A binder for this site on a winged helix DNA-binding domain-containing protein from Pseudomonadota had to cover a mostly polar surface, where a loop rich in hydrogen-bonding groups lies beside helices bearing several positive charges. Burying such groups strips them of water, so a binder must offer them new partners while still fitting closely.

Target sequence: MSDTPNLSADDINDLIHGRVRLAAMAYIAGAGDADFTAIKKAVNTSDGNMSVHLRKLEDAGYLAVTKGYNERKPQTIYALTDAGRAAWHEYLEKMRQLLVET

The starting design, a 94-residue minibinder: HESEEERLARERAIDEAMKEVITPAIKEAIEEGILSEREKMDIYEALVEYGEEGGEEKLERVRRLFRENPEVKRRIRRSPFYEKHKELLRLLFQ

The two are predicted to dock like this:
Amino acid sequence: MSDTPNLSADDINDLIHGRVRLAAMAYIAGAGDADFTAIKKAVNTSDGNMSVHLRKLEDAGYLAVTKGYNERKPQTIYALTDAGRAAWHEYLEKMRQLLVET
Amino acid sequence: HESEEERLARERAIDEAMKEVITPAIKEAIEEGILSEREKMDIYEALVEYGEEGGEEKLERVRRLFRENPEVKRRIRRSPFYEKHKELLRLLFQ
Repeated sequence: MSDTPNLSADDINDLIHGRVRLAAMAYIAGAGDADFTAIKKAVNTSDGNMSVHLRKLEDAGYLAVTKGYNERKPQTIYALTDAGRAAWHEYLEKMRQLLVET
Repeated sequence: HESEEERLARERAIDEAMKEVITPAIKEAIEEGILSEREKMDIYEALVEYGEEGGEEKLERVRRLFRENPEVKRRIRRSPFYEKHKELLRLLFQ
């Protein structure tokens, strides 16, 4: 008999579970850090949509944002904070538990 | 009650319209000095929230922001991609 803990929808992080935010978190987690253009290209969304979703993740404390320049062009770099990394690992663990349930 | 499929379809329709029509028009309005960065973000936020949550209140906020920014609406209506997105855009422009 399996001892898999019950997972309810209330246990899923709604901020991370959004289609665009999920893709962005996954990309940044894998890359370590990434600029706005790289994230937008990986997610395949509009500038406006990407801007709003990255702001939502930043406002939650999940992203650290560094503004600077690359070859004299403005560049914004995003990386997971410690809180963002913890939330990401927790999200992945809950998704893994959901997928192995029988 | 809205199904997950209906919600995703709305989100995708809005994202595609933002990509092809709305964001380009807003960028032009910013470059011409007729729209502020705050107004730009207000419009983007309203669109994203309506896409994710739906509902009359969120839709009415999108409509109000477009009514307050007729030059943005005009640029959207003149886009070569307007016809592809006409049903959604007419809903948003009421």

All structures and outcomes described here were computed rather than measured. Each trial changed the best design so far, called the reference, and was compared with it.

## Trial 1: E49W

The binder with E49W was predicted to be a far weaker hit than the reference. Glu49, on the binder's second helix, had only grazed target Lys56, and with tryptophan no reliable complex emerged. A bulky, uncharged ring may have suited this positive neighbourhood poorly.

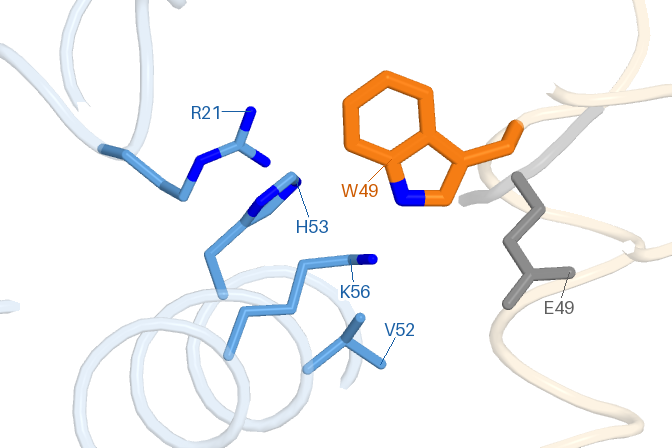
E49W is shown with the old side chain in gray, the new one in orange, and target Arg21, Val52, His53 and Lys56 in blue. Each close-up shows one of several predicted models, with close polar atoms joined by dashes; the discussion ignores those that don't recur across predictions.

## Trial 2: D15Q+K19T

For D15Q+K19T, the modelled interface bound far worse. On the binder's first helix, Asp15 had hydrogen-bonded to target Thr45 and Asn49, while binder Lys19 had bonded to the backbone of target Asn44 and lain against Thr45 and Ser46. The variant could not be placed with confidence, and this trial alone could not apportion the loss.

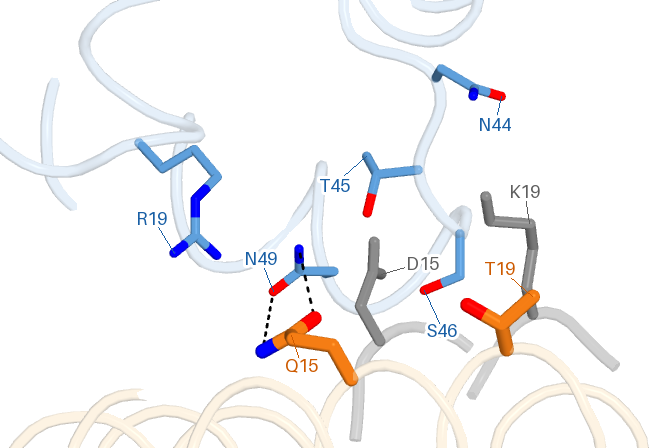
D15Q+K19T is shown near target Asn44, Thr45, Ser46 and Asn49.

## Trial 3: V48L

The model estimated that V48L sharply diminished binding. Binder Val48 had nestled among target Asn49, Val52 and His53, whereas leucine left the binding arrangement uncertain. Both are hydrophobic, so leucine's greater length or different branching was the likely difficulty.

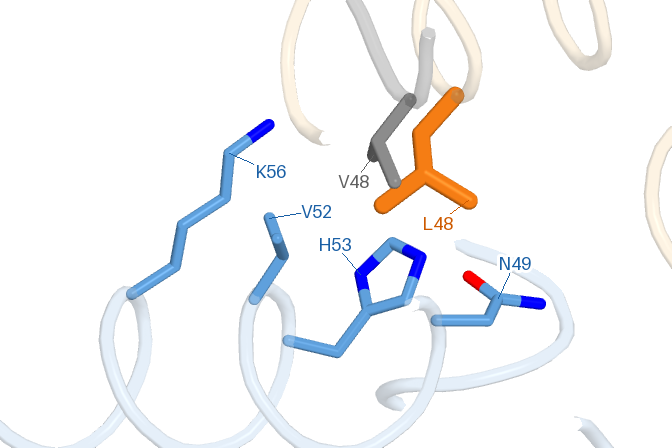
V48L is shown with target Asn49, Val52, His53 and Lys56.

## Trial 4: D15Q

The predicted outcome of D15Q alone was a loss of binding. Glutamine gave up aspartate's hydrogen bonds and merely brushed target Asn49. Binder Lys19 also lost its hold on target Asn44 and Thr45, and binder Met18 left target Asn49, suggesting that the longer, neutral side chain unsettled its neighbours.

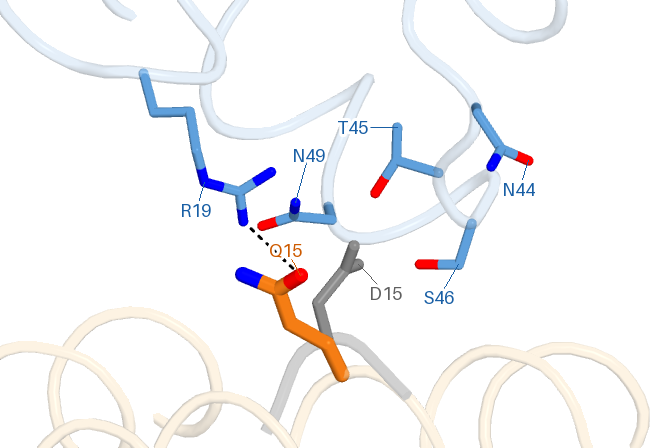
D15Q is shown beside target Thr45, Ser46 and Asn49.

## Trial 5: D15T

D15T made a much weaker computed hit than the reference, with no dependable placement on the target. Threonine can form hydrogen bonds, but its single hydroxyl probably could not replace a carboxylate that had engaged both target Thr45 and Asn49.

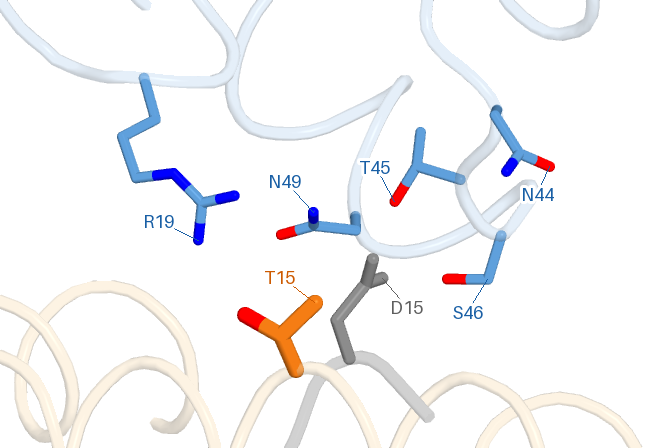
D15T is shown beside target Thr45, Ser46 and Asn49.

## Trial 6: E52Y

With E52Y, the interface was expected to bind worse. Binder Glu52 had formed a salt bridge with target Arg21. An aromatic ring can stack against arginine, but no trustworthy complex supported that here, and the missing charge offered a plausible explanation.

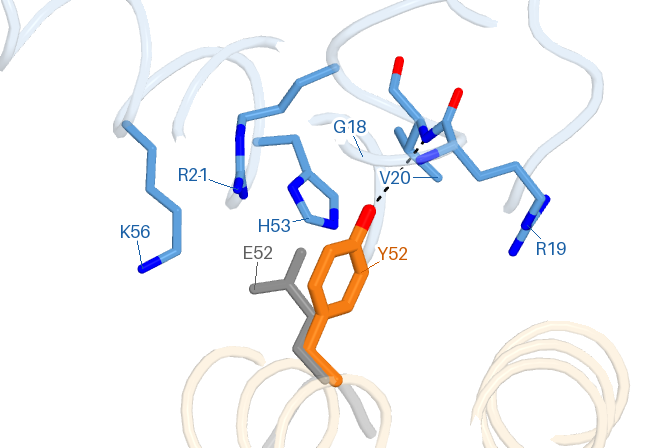
E52Y is shown with target Arg19, Arg21, His53 and Lys56.

## Trial 7: E52A

E52A was estimated to diminish binding. Alanine removed the charge that had paired with target Arg21, and the binder's position again became uncertain. Since a small residue also lost ground, bulk alone was unlikely to explain this position's sensitivity.

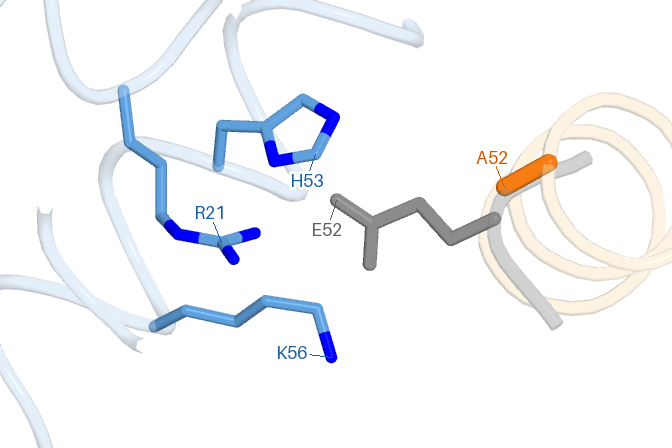
E52A is shown with target Arg21, His53 and Lys56.

## Trial 8: E52Q

E52Q brought a predicted loss of binding, again without a well-defined complex. Glutamine keeps roughly the size and shape of glutamate but is neutral. This made it the clearest sign that the negative charge facing target Arg21 mattered.

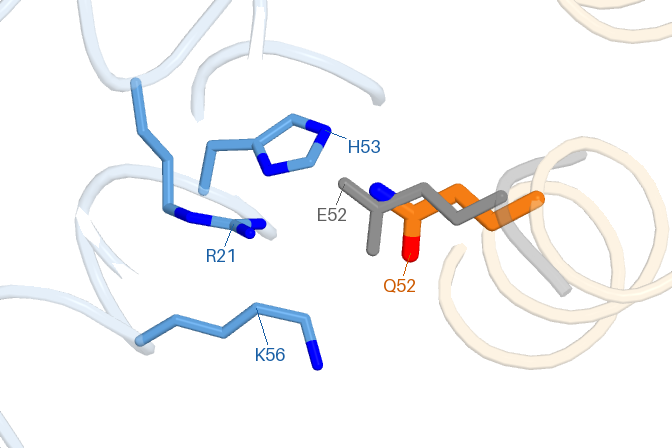
E52Q is shown with target Arg21, His53 and Lys56.

## Trial 9: V48A+E52A

The binder with V48A+E52A was modelled as a far weaker hit. The changes cut back the side chains that had met target Asn49, Val52, His53 and Arg21, and no convincing arrangement remained. The loss exceeded that of E52A alone, suggesting that alanine underfilled the space occupied by binder Val48.

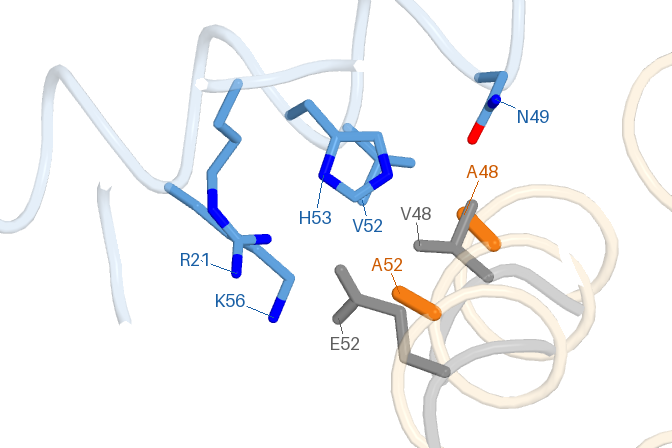
V48A+E52A is shown with target Arg21, Asn49, Val52 and His53.

## Trial 10: T23D

For T23D, the predicted interface bound better, and this design became the reference. Binder Thr23 had only skimmed target Ser46, Asp47 and Gly48. Aspartate rested against target Asp47 and hydrogen-bonded to its backbone and that of Gly48. Backbone NH groups at the start of a helix often lack partners, and satisfying them probably outweighed the repulsion between the two aspartates.

Elsewhere, binder Lys27 lost its salt bridge and packing with target Asp47. Binder Met41 gained contact with target Val52, and binder Glu52 added a salt bridge to target Lys56.

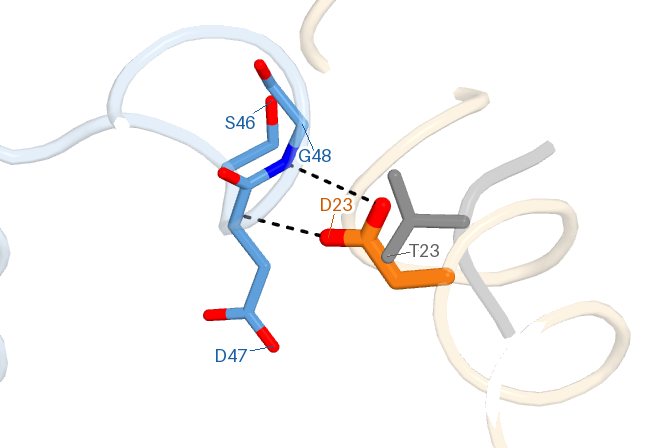
T23D is shown next to target Ser46, Asp47 and Gly48.

## Trial 11: M41Y

The model estimated that M41Y reduced binding. Binder Met41 had lain against target Ser51 and Val52, while tyrosine met Val52 and Arg55. Binder Glu49 gained a salt bridge to target Lys56, but binder Asp23 lost its packing on target Asp47 and its bond to Gly48, and binder Met18 also left that glycine. Accommodating the ring may have disturbed these contacts.

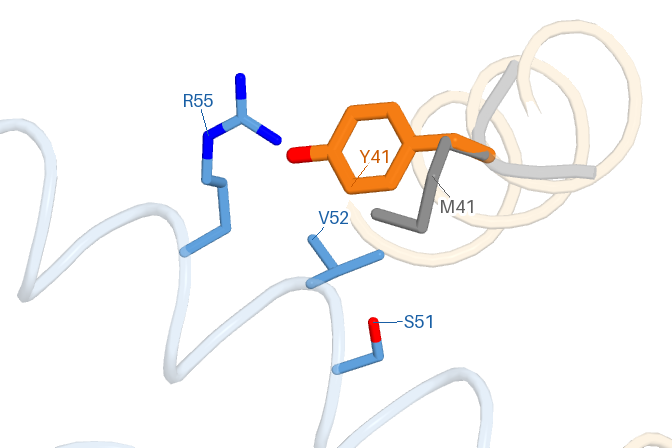
M41Y is shown with target Ser51, Val52 and Arg55.

## Trial 12: Y44W

The computed outcome of Y44W was a gain in binding, and it joined T23D in the reference. Binder Tyr44 had covered target Gly48, and tryptophan extended that coverage to Asp47 and Ser51. Glycine leaves the helix surface exposed, which probably suited a broad, flat ring. The gain came even though binder Met18 lost contact with target Asn49, and binder Asp23 lost both its backbone bond to target Asp47 and its closeness to that residue's charge.

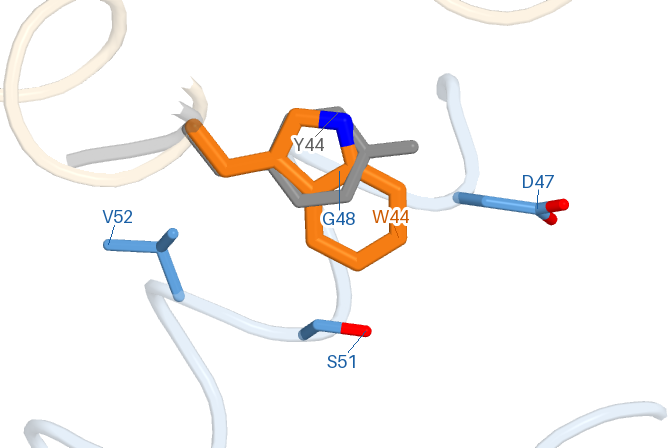
Y44W is shown with target Asp47, Gly48, Ser51 and Val52.

## Trial 13: M18L+E49D

The binder with M18L+E49D was a stronger predicted hit, so both changes were carried forward. Binder Met18 had rested on target Gly48, whereas leucine only lightly met Ser46 and Asn49. Binder Asp49 turned a glancing contact with target Lys56 into a salt bridge. Binder Asp23 also regained its backbone bond to target Asp47, again approaching its charge. The salt bridge was a plausible contributor, but neither change was tested alone.

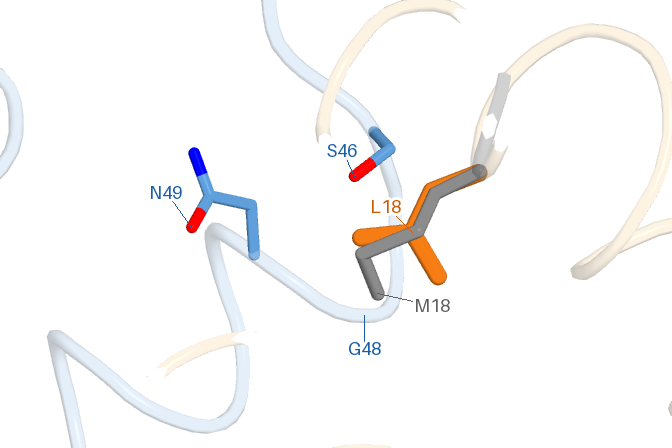
M18L is shown near target Ser46, Gly48 and Asn49.

## Trial 14: D15S

With D15S, the modelled interface bound far worse. In this reference, binder Asp15 hydrogen-bonded to target Thr45 and to both the side chain and backbone of Ser46, and lay against Thr45 and Asn49. Serine bonded only to target Asn49. Binder Lys19 and Asp23 gained hydrogen bonds, but binder Lys19 and Val48 lost packing on target Thr45 and Asn49, respectively. Together with glutamine and threonine, serine pointed to a need for aspartate's short reach and charged pair of oxygens.

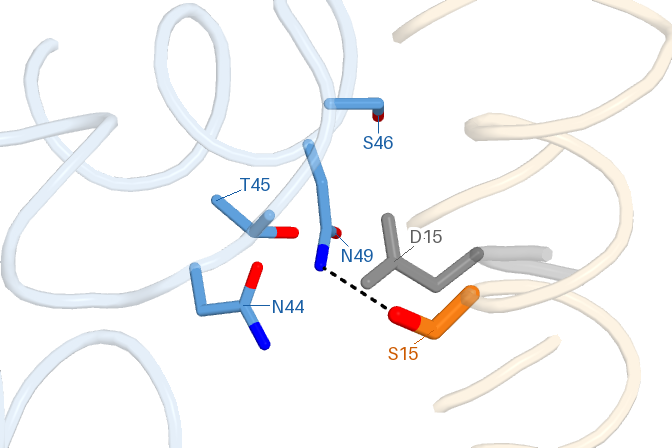
D15S is shown beside target Asn44, Thr45, Ser46 and Asn49.

## Trial 15: K19A+M41F

K19A+M41F was estimated to weaken binding. Binder Met41 by now scarcely reached target Arg55, and phenylalanine made fuller contact with Ser51, Val52 and Arg55. Alanine, however, gave up lysine's backbone bond to target Asn44 and its packing along Thr45 and Ser46. Binder Leu18 settled against target Asn49, while binder Leu8 and Glu52 parted from target Arg19 and Arg21, respectively. Either change could have caused the loss.

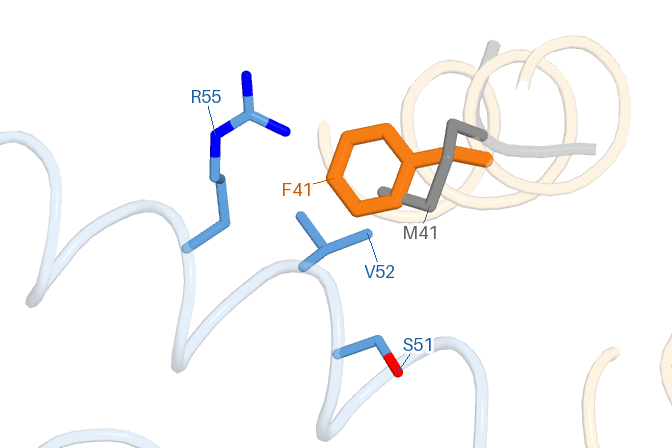
M41F is shown with target Ser51, Val52 and Arg55.

## Trial 16: L8E

L8E produced no real change in predicted binding and was not kept. Binder Leu8 had leaned on target Arg19, and glutamate found no stable partner despite its complementary charge. That packing therefore seemed to contribute little.

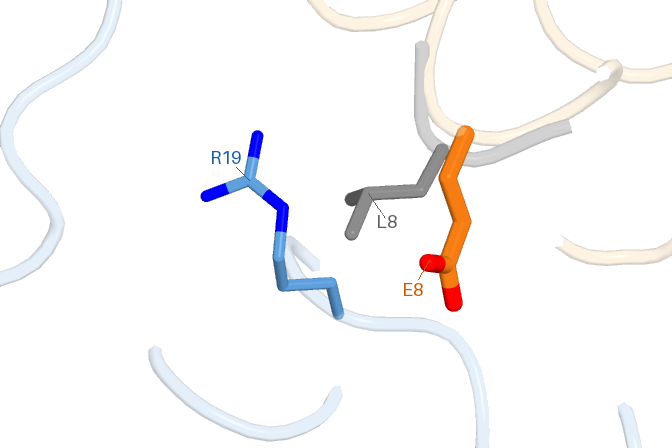
L8E is shown near target Arg19.

## Trial 17: D23Q

The binder with D23Q was a weaker computed hit than the reference. Glutamine kept the backbone bonds to target Asp47 and Gly48, added a bond to Ser46 and removed the pairing of like charges. These contacts did not explain the loss.

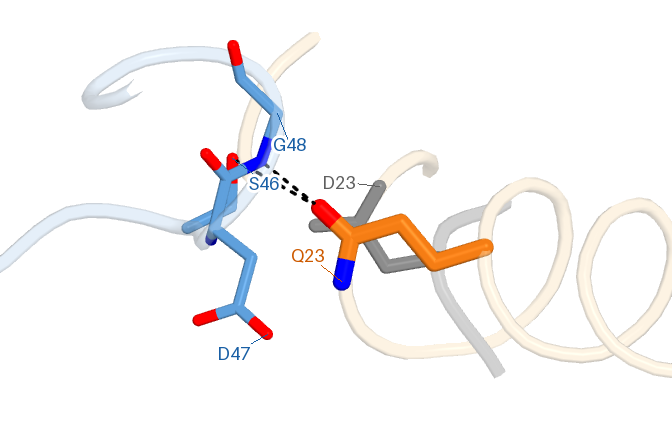
D23Q is shown next to target Ser46, Asp47 and Gly48.

## Trial 18: K19R+E52Q

For K19R+E52Q, the interface was predicted to bind worse. Binder Arg19 preserved the contacts with target Asn44 and Thr45 but not Ser46. Binder Gln52 lay against target His53 in place of the salt bridge to Arg21. This agreed with the earlier E52Q result, although the arginine's share remained unknown.

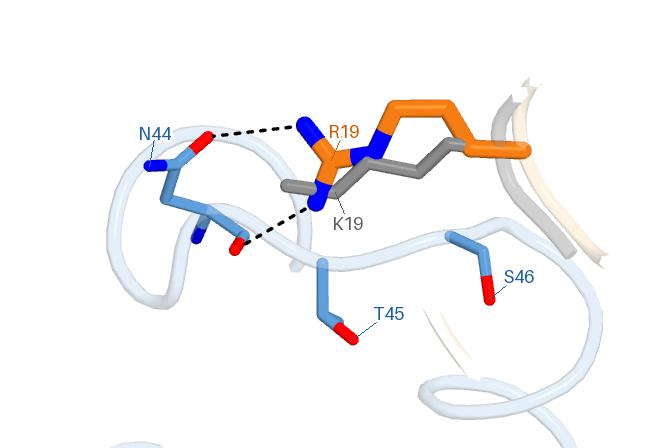
K19R is shown with target Asn44, Thr45 and Ser46.

## Trial 19: M41E

The model estimated that M41E left binding about the same, and the reference was retained. Glutamate replaced a faint contact with target Arg55 with a salt bridge. The cost of drawing water away from both charges may have cancelled their attraction.

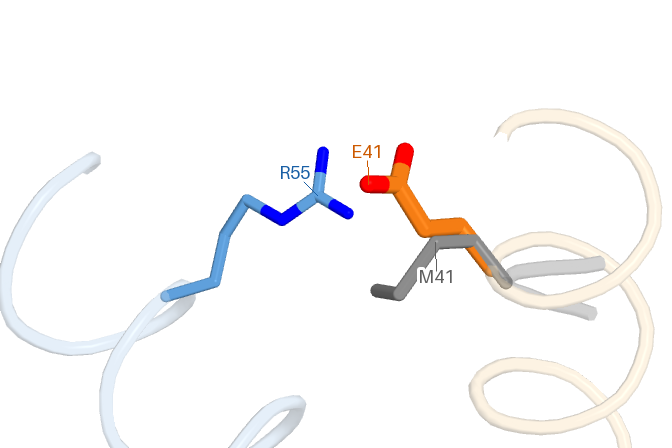
M41E is shown near target Arg55.

## What the target asked of a binder

The best design carried M18L+T23D+Y44W+E49D. It had a confidently modelled interface and was predicted to bind far better than the starting design.

Final sequence: HESEEERLARERAIDEALKEVIDPAIKEAIEEGILSEREKMDIWEALVDYGEEGGEEKLERVRRLFRENPEVKRRIRRSPFYEKHKELLRLLFQ

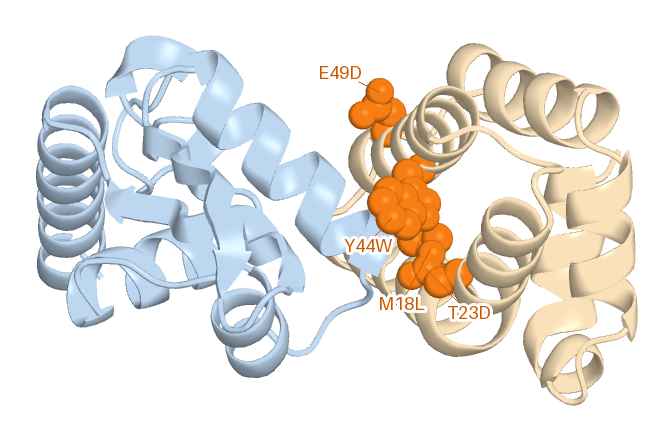
The final complex is shown with the target in pale blue, the binder in pale orange and the side chains of M18L+T23D+Y44W+E49D as orange spheres.

On the binder's first helix, the predictions favored short carboxylates: Asp15 facing target Thr45 and Ser46, and binder Asp23 facing the backbone of target Asp47 and Gly48. Between them, binder Lys19 followed the target's loop, though it was never changed alone.

On the second helix, they favored a broad ring, Trp44, over target Gly48, and a compact hydrophobic residue, binder Val48, among target Asn49, Val52 and His53. They also favored a negative charge, binder Glu52, opposite target Arg21. Binder Asp49 paired with target Lys56, but its benefit was seen only together with binder Leu18.

The predictions argued against replacing binder Asp15, Asp23 or Glu52 with neutral residues, resizing Val48, or placing tryptophan at binder position 49 or tyrosine at 41. Extra acids at binder positions 8 and 41 brought no computed benefit, so a negative charge appeared useful only where it was well placed.